Side-chain swaps in a nanobody against a FeoA-like domain

An alanine on a beta strand sits at the center of the site on the target, the ferrous iron transporter FeoA-like domain-containing protein. Its backbone offers hydrogen bonding, and its small side chain lets the nanobody's CDR3 loop lie close. All structures and effects here come from computation, not from experiment.

Target sequence: MVAALVDVPANEWIELIDVPDDESRARLLRLGLLDGRVKCHRRIRNGPVVVRRRGTEVALGRPLAREVTVERAGRHGEQR

Starting nanobody: QVQLVETGGGLVQPGGSLRLSCTASGFTFSNYYMNWVRQAPGKGLEWLSGINGGGDKTYYADSVKGRFTISRDNAKNTLYLQMNSLQPDDTAVYFCARMPVPYRSVTKVYWGQGTQVTVSS

Predicted structure:
Amino acid sequence: MVAALVDVPANEWIELIDVPDDESRARLLRLGLLDGRVKCHRRIRNGPVVVRRRGTEVALGRPLAREVTVERAGRHGEQR
Amino acid sequence: QVQLVETGGGLVQPGGSLRLSCTASGFTFSNYYMNWVRQAPGKGLEWLSGINGGGDKTYYADSVKGRFTISRDNAKNTLYLQMNSLQPDDTAVYFCARMPVPYRSVTKVYWGQGTQVTVSS
């Protein structure tokens, strides 16, 4: 189930599968967010999308989050 | 180690004013966008306002525009939120956050502990 990151509900597990530009991809890679599942941890009304992996929270601005493609794994999905 | 500490919360009557402060340490404060976010009882997080590193560009959610003013004092490593015309719906825990505000940005998020603001007659 493929979606834009900006549209994923809170508490869903996802895998980031397409990132629109090399700079954003490099930053996400350095933060460890491209090599496994992460949690769409929080929704902040009017704010960025926040994802979490192993206690680290990372924010992506909404324009970027509209262009990032993810695979959804559900609200209670196990880390695989 | 990044630390953000909010102060200035408390009990205030409807129509009143309150000024929140957030003292930052562990990073070069003037290089980072700073934000205020709140969480009302039983509700989700709501972004309220952001300010760039230099303090010359400010951003507000429609819900607080005209009533709240974000500012910073880079010499004191302190972020402020002046809140005027407070109403019961403004009751929340208020958080200072280091988050990117510019488009197409991605970075680690750091939060303060939050300070309680209660608006009640």
């Amino acid at each position: 189930m493929v979606a834009a990151l900006v549209d994923v509900p809170a508490n869903e597990w996802i895998e980031l599968i397409d990132v629109p530009d090399d700079e954003s991809r490099a930053r996400l890679l350095r933060l460890g967010l491209l090599d496994g599942r992460v949690k769409c941890h929080r929704r902040i009304r009017n704010g960025p999308v926040v994802v979490r992996r192993r206690g680290t929270e990372v924010a992506l601005g909404r324009p970027l989050a509209r262009e990032v493609t993810v695979e959804r794994a559900g609200r209670h999905g196990e880390q695989r | 180690q990044v630390q953000l500490v909010e102060t200035g919360g408390g009990l205030v009557q409807p129509g009143g004013s309150l000024r929140l402060s957030c003292t930052a340490s562990g990073f070069t404060f003037s290089n980072y966008y700073m934000n205020w976010v709140r969480q009302a009882p039983g509700k989700g997080l709501e972004w309220l306002s952001g300010i760039n590193g230099g303090g010359d560009k400010t951003y507000y959610a429609d819900s607080v525009k005209g009533r709240f003013t974000i500012s910073r004092d880079n010499a004191k490593n302190t972020l402020y939120l002046q809140m005027n015309s407070l109403q019961p719906d403004d009751t929340a825990v208020y958080f200072c956050a280091r988050m990117p505000v510019p488009y197409r940005s991605v970075t680690k998020v750091y939060w303060g502990q939050g300070t309680q603001v209660t608006v009640s007659s």

At the start, nanobody residues 105, 107 and 109 pair through their backbones with target G61, A59 and E57, while framework L45 and W47 hold the target loop around R45. Every swap is in the nanobody, in CDR3 unless noted, and each candidate is made from and compared with the running best.

What does M99K/T107F/V109I do to the starting design?

Prediction: It is expected to hurt. Methionine 99 rests against target I44 and P48, whereas lysine finds no steady partner, plausibly because its charge suits that nonpolar patch poorly. F107 and I109 keep their backbone bonds and add contact with target A59 and V50, respectively, but nanobody R104 loses its salt bridge to target D21.

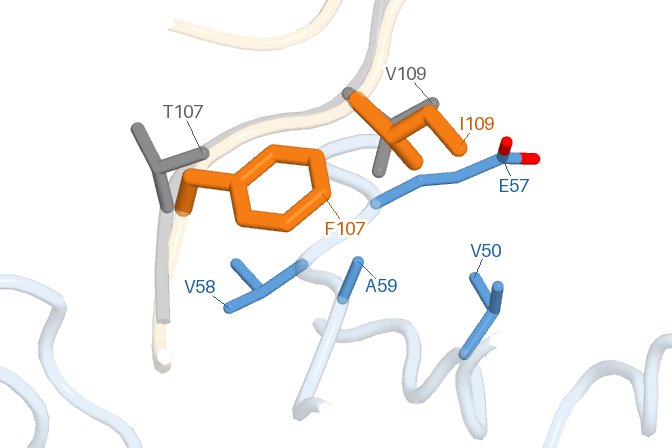
V109I and T107F beside target V50, E57, V58 and A59, with old side chains gray, new ones orange and target residues blue. Throughout, dashed lines are the polar contacts of just the one model drawn; the text counts only contacts that most of the models share.

How does S30N/R104Y/K108I fare?

Prediction: These swaps are expected to help, and they carry forward. Position 104 trades salt bridges with target D21 and E67 for a ring that lies against target P63, L64 and E67 and hydrogen-bonds to E67, which may repay the lost charge pairing. I108 meets target L31 and T56 as lysine did, and position 30, in CDR1, has no steady contact either way. No single swap can take the credit.

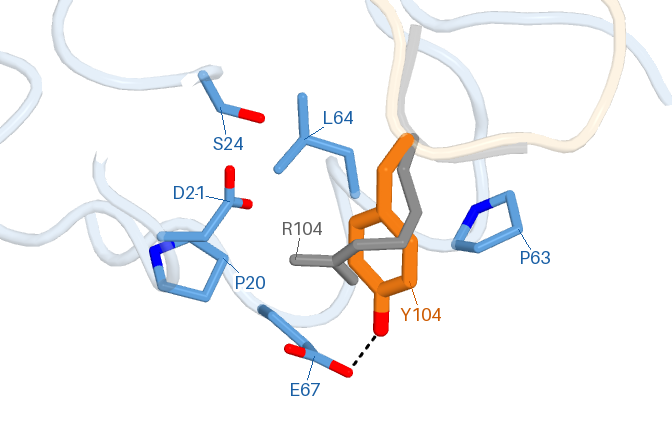
R104Y among target D21, P63, L64 and E67.

What follows from M99I/Y104H?

Prediction: The pair is expected to hurt. The shorter, branched I99 reaches target P48 and A59 but gives up I44. Histidine 104 stays against target P63 and L64 yet loses E67, probably because it lacks the reach of tyrosine's hydroxyl.

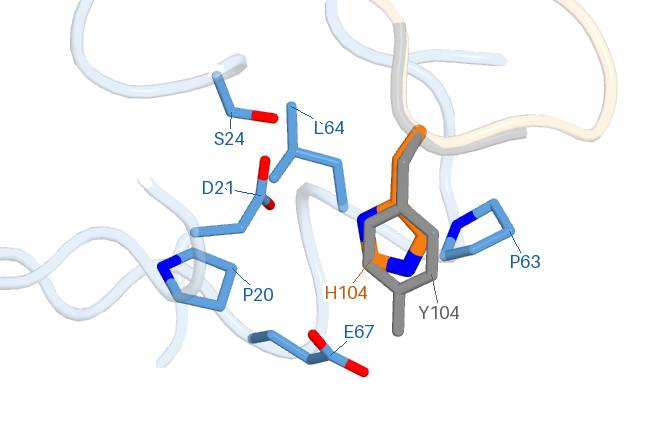
Y104H near target P63, L64 and E67.

Does P102N/Y104R/I108K help or hurt?

Prediction: It is expected to help, and the running best is now the start plus S30N/P102N. Arginine 104 again pairs with target D21 and E67, and K108 keeps target L31 and T56. N102 only grazes target R62 and P63, but its neighbor V101 gains target G47 and P48 and a backbone bond to R62. Removing the rigid proline may let the loop settle differently.

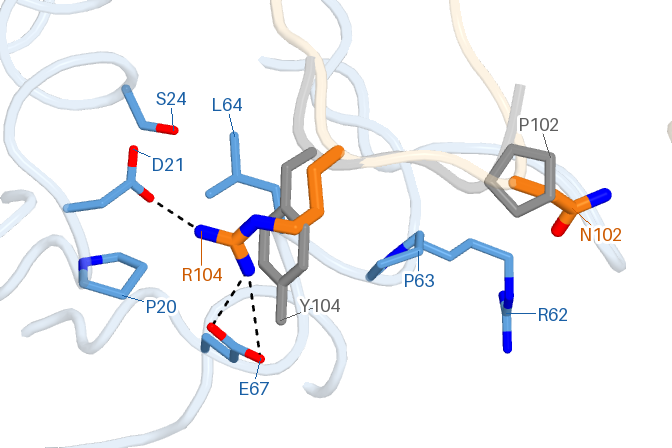
Y104R and P102N with target D21, R62, P63 and E67.

What is the effect of M99A/V101A/R104Y?

Prediction: This candidate is expected to hurt. Alanine seems too short at 99, where close contact with target I44 and P48 disappears, and A101 loses target G47, P48 and the bond to R62. Y104 lies against target P20, P63, L64 and E67, with neither arginine's salt bridges nor its own earlier hydrogen bond.

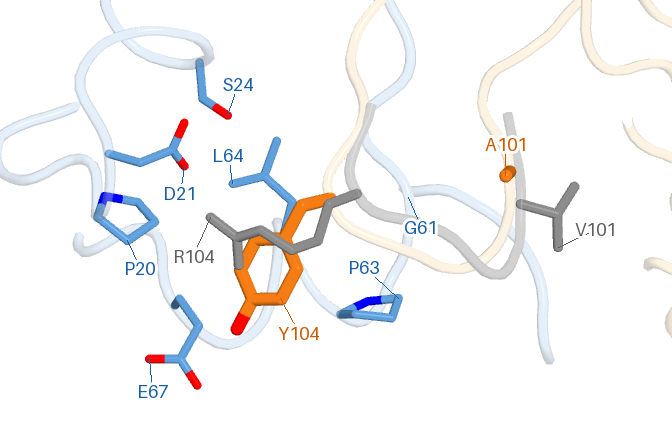
R104Y and V101A with target P20, G61, P63, L64 and E67.

How does Y103I/R104H/V106I compare?

Prediction: Little change is expected, so the running best stays. H104 gives up the salt bridges and touches target L64, while nanobody S105 loses a hydrogen bond to target R27. The larger I106 adds S24 to its contacts on the target helix, perhaps offsetting those losses. Position 103 stays at the fringe.

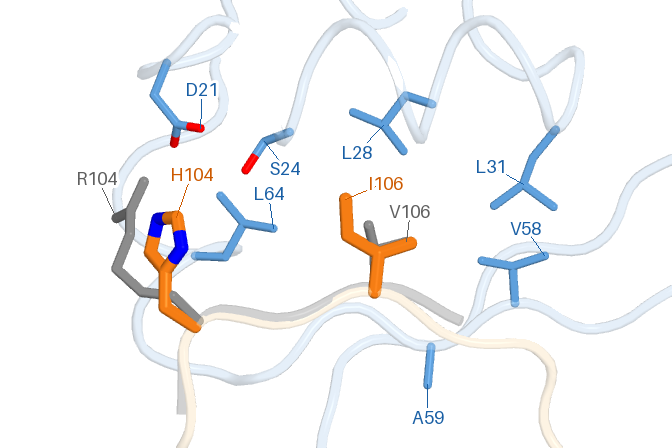
V106I and R104H near target D21, S24, L28 and L64.

What happens with M99L/S105I?

Prediction: It is expected to hurt badly. L99 keeps target P48 but misses I44. Isoleucine 105 presses against target R27, L28 and L64, losing serine's hydrogen bond to R27 and backbone bond to G61, and nanobody V106 leaves target L64. A bulky, branched side chain may sit awkwardly in this stretch of loop.

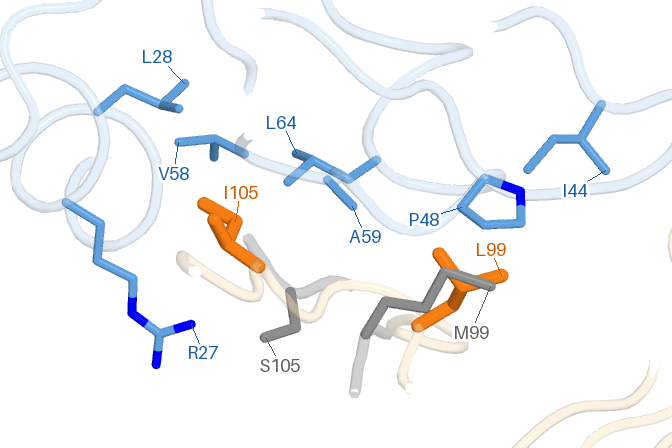
S105I and M99L with target R27, L28, I44, P48 and L64.

Where does M99L/T107K/V109W land?

Prediction: These swaps are expected to hurt severely. The complex cannot be modelled with confidence, so no new contacts explain the result. Valine 109 lay against target E57, V58 and A59, and tryptophan may be too large there, though the other swaps could share the blame.

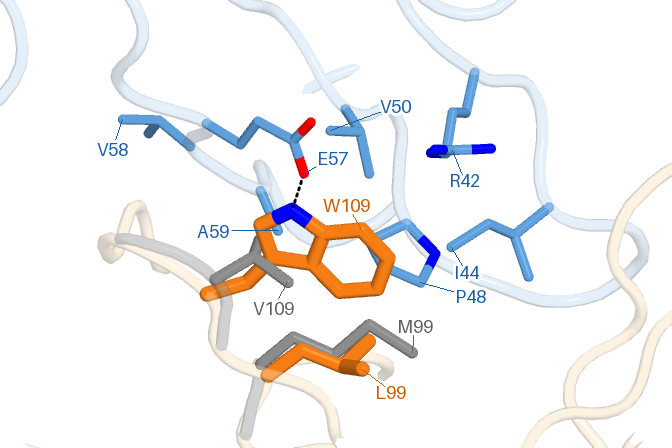
V109W and M99L with target I44, P48, E57, V58 and A59.

What does Y33A/Y103D do?

Prediction: The pair is expected to help and joins the running best. Direct contacts do not explain why: position 33, in CDR1, has no steady partner before or after, and D103 skims the target around P63 much as tyrosine did. The effect may be indirect, since nanobody V37, M99 and P100 gain target I44, A59 and P48, respectively, while nanobody V101 lets go of target G47, P48 and R62.

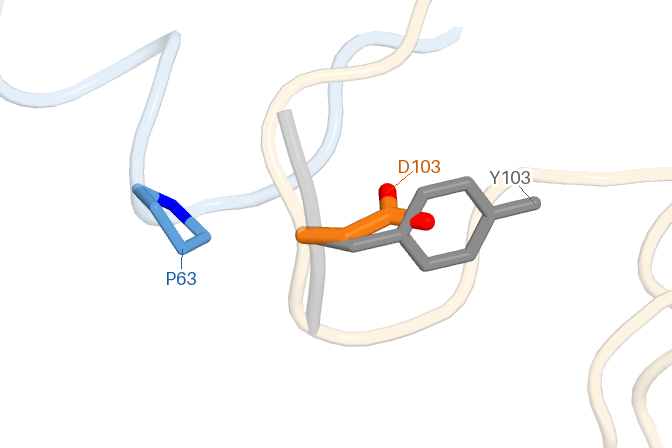
Y103D beside target P63.

Does N102T/D103N/V106I help or hurt?

Prediction: It is expected to make little difference and is not kept. T102 meets target P63 as asparagine did, and N103 remains peripheral. I106 keeps target L28 and exchanges L31 and L60 for S24, R27 and L64, suggesting that either branched nonpolar residue can serve here.

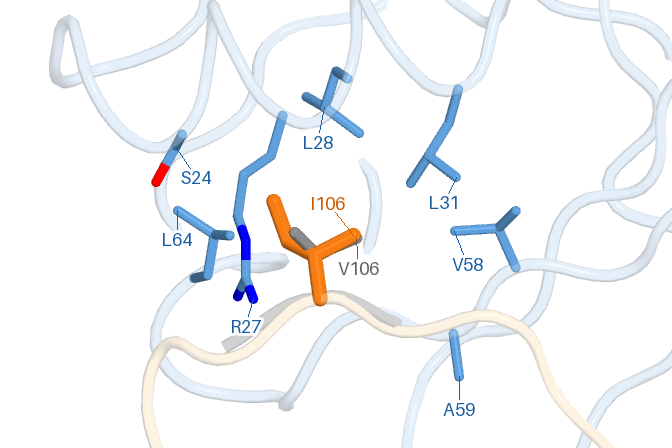
V106I among target S24, R27, L28, L31 and L64.

How does P100S/N102Y/S105I fare?

Prediction: The combination is expected to hurt greatly. Proline 100 nestles against target P48, A59, L60 and G61, a surface that the small, polar serine only brushes. Y102 leaves target P63 for R62 and a hydrogen bond to the N46 backbone. I105 keeps its backbone bond to target G61 this time, so breaking that bond cannot be the common explanation for the S105I candidates.

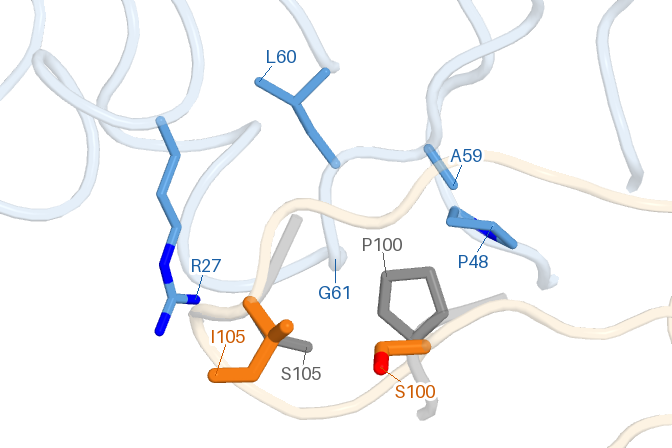
P100S and S105I with target R27, P48, A59, L60 and G61.

What comes of P100T/T107E?

Prediction: It is expected to hurt. Of proline's target partners, T100 retains only A59, and nanobody V37, M99 and N102 also shed contacts. E107 preserves the backbone bond to target A59, so the missing proline ring is the likelier cause, although the added charge may matter.

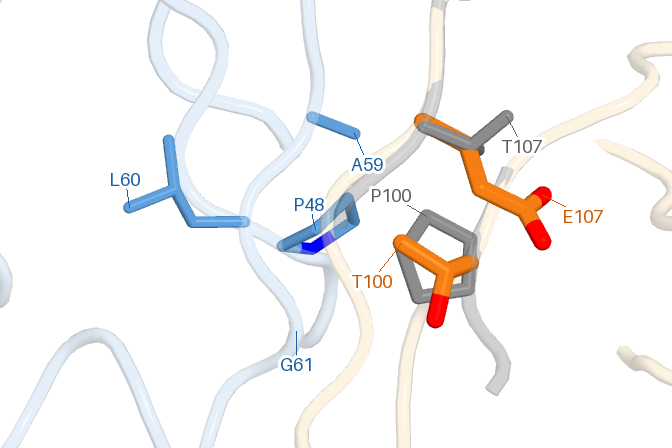
P100T and T107E beside target P48, A59, L60 and G61.

What about P100H/D103G?

Prediction: Together they are expected to hurt. Histidine 100 makes no lasting contact, and nanobody V37 and M99 both lose target I44. G103 remains at the edge of the site, though adding glycine while removing proline may leave the loop too flexible.

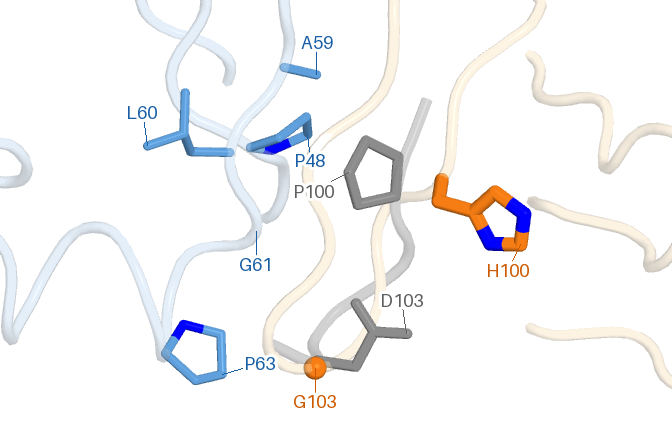
P100H and D103G with target P48, A59, L60, G61 and P63.

How does P100V/T107Q/V109I compare?

Prediction: This set is expected to hurt. Q107 and I109 maintain the backbone pairing, and I109 adds target V50. V100, however, holds only target A59, which suggests that nonpolar character cannot substitute for proline's shape.

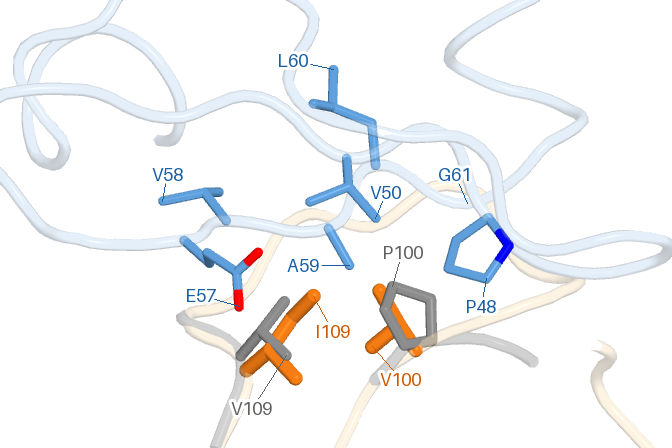
V109I and P100V near target P48, V50, E57 and A59.

What is the effect of S105A/T107M?

Prediction: No clear change is expected, and the running best stands. A105 and M107 keep the backbone bonds to target G61 and A59. Those bonds need no side-chain hydroxyl, which probably explains the tolerance.

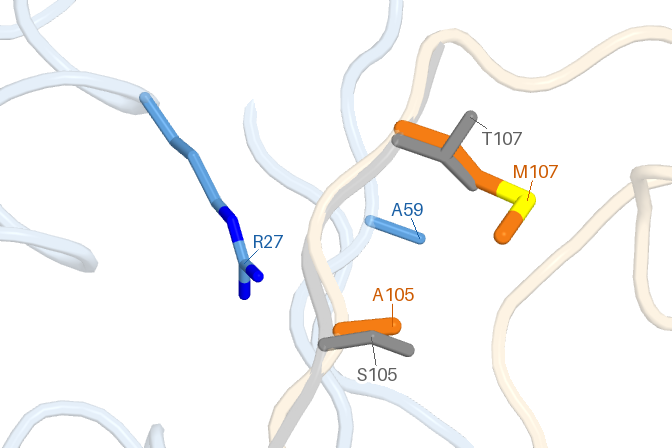
S105A and T107M beside target R27 and A59.

Where does M99I/R104Y/S105W land?

Prediction: The candidate is expected to hurt. I99 again misses target I44. Y104 hydrogen-bonds to target D21 and lies against P63 and L64, but a neutral ring cannot form arginine's salt bridges. W105 leans on target R27 and keeps its backbone bond to G61.

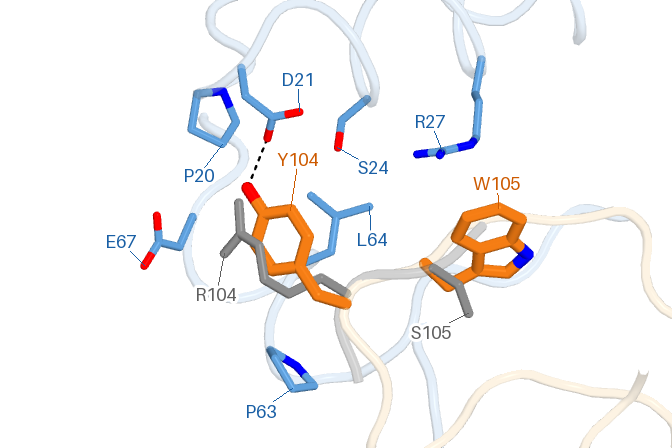
R104Y and S105W with target D21, R27, P63, L64 and E67.

What does P100L/S105T/T107V do?

Prediction: It is expected to hurt sharply. L100 makes only glancing contact with target P48 and A59, and nanobody V37, M99 and N102 lose target I44, A59 and P63, respectively. T105 and V107 retain their backbone bonds. Threonine, like isoleucine, branches next to the backbone and may strain position 105, though the contacts do not show this.

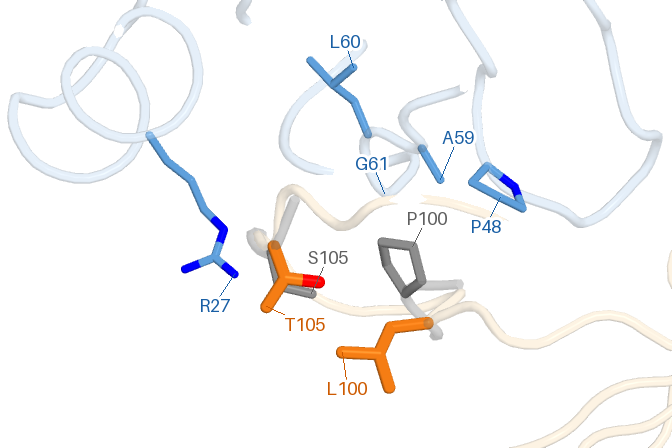
S105T and P100L with target R27, P48, A59, L60 and G61.

The best design overall carries S30N/Y33A/P102N/Y103D. It is predicted to bind far better than the start, and its interface is modelled with confidence.

Final nanobody: QVQLVETGGGLVQPGGSLRLSCTASGFTFNNYAMNWVRQAPGKGLEWLSGINGGGDKTYYADSVKGRFTISRDNAKNTLYLQMNSLQPDDTAVYFCARMPVNDRSVTKVYWGQGTQVTVSS

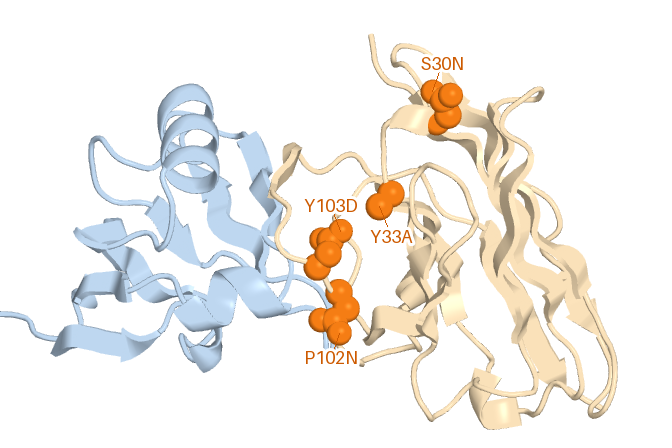
The whole final complex, with the target pale blue, the nanobody pale orange and side chains that differ from the start as orange spheres.

The predictions favor a nanobody that pairs the backbone of positions 105, 107 and 109 with target G61, A59 and E57 and surrounds that pairing with well-fitted nonpolar side chains. These are a long, unbranched methionine at 99 reaching target I44, proline at 100 against target P48 and A59 to G61, valine or isoleucine at 106 by target L28, and a compact valine at 109. Framework V37, L45, W47 and W111 hold the target loop from I44 to G47. At 104, arginine suits the acidic target D21 and E67, although tyrosine also appears in one improved candidate.

The predictions leave more freedom at nanobody positions 102, 103, 107 and 108. They disfavor every candidate that replaces M99 or P100, and the largest losses come with isoleucine or threonine at 105, where serine or alanine fits, or with tryptophan at 109. Because the swaps come in groups, these preferences are inferences from the whole series.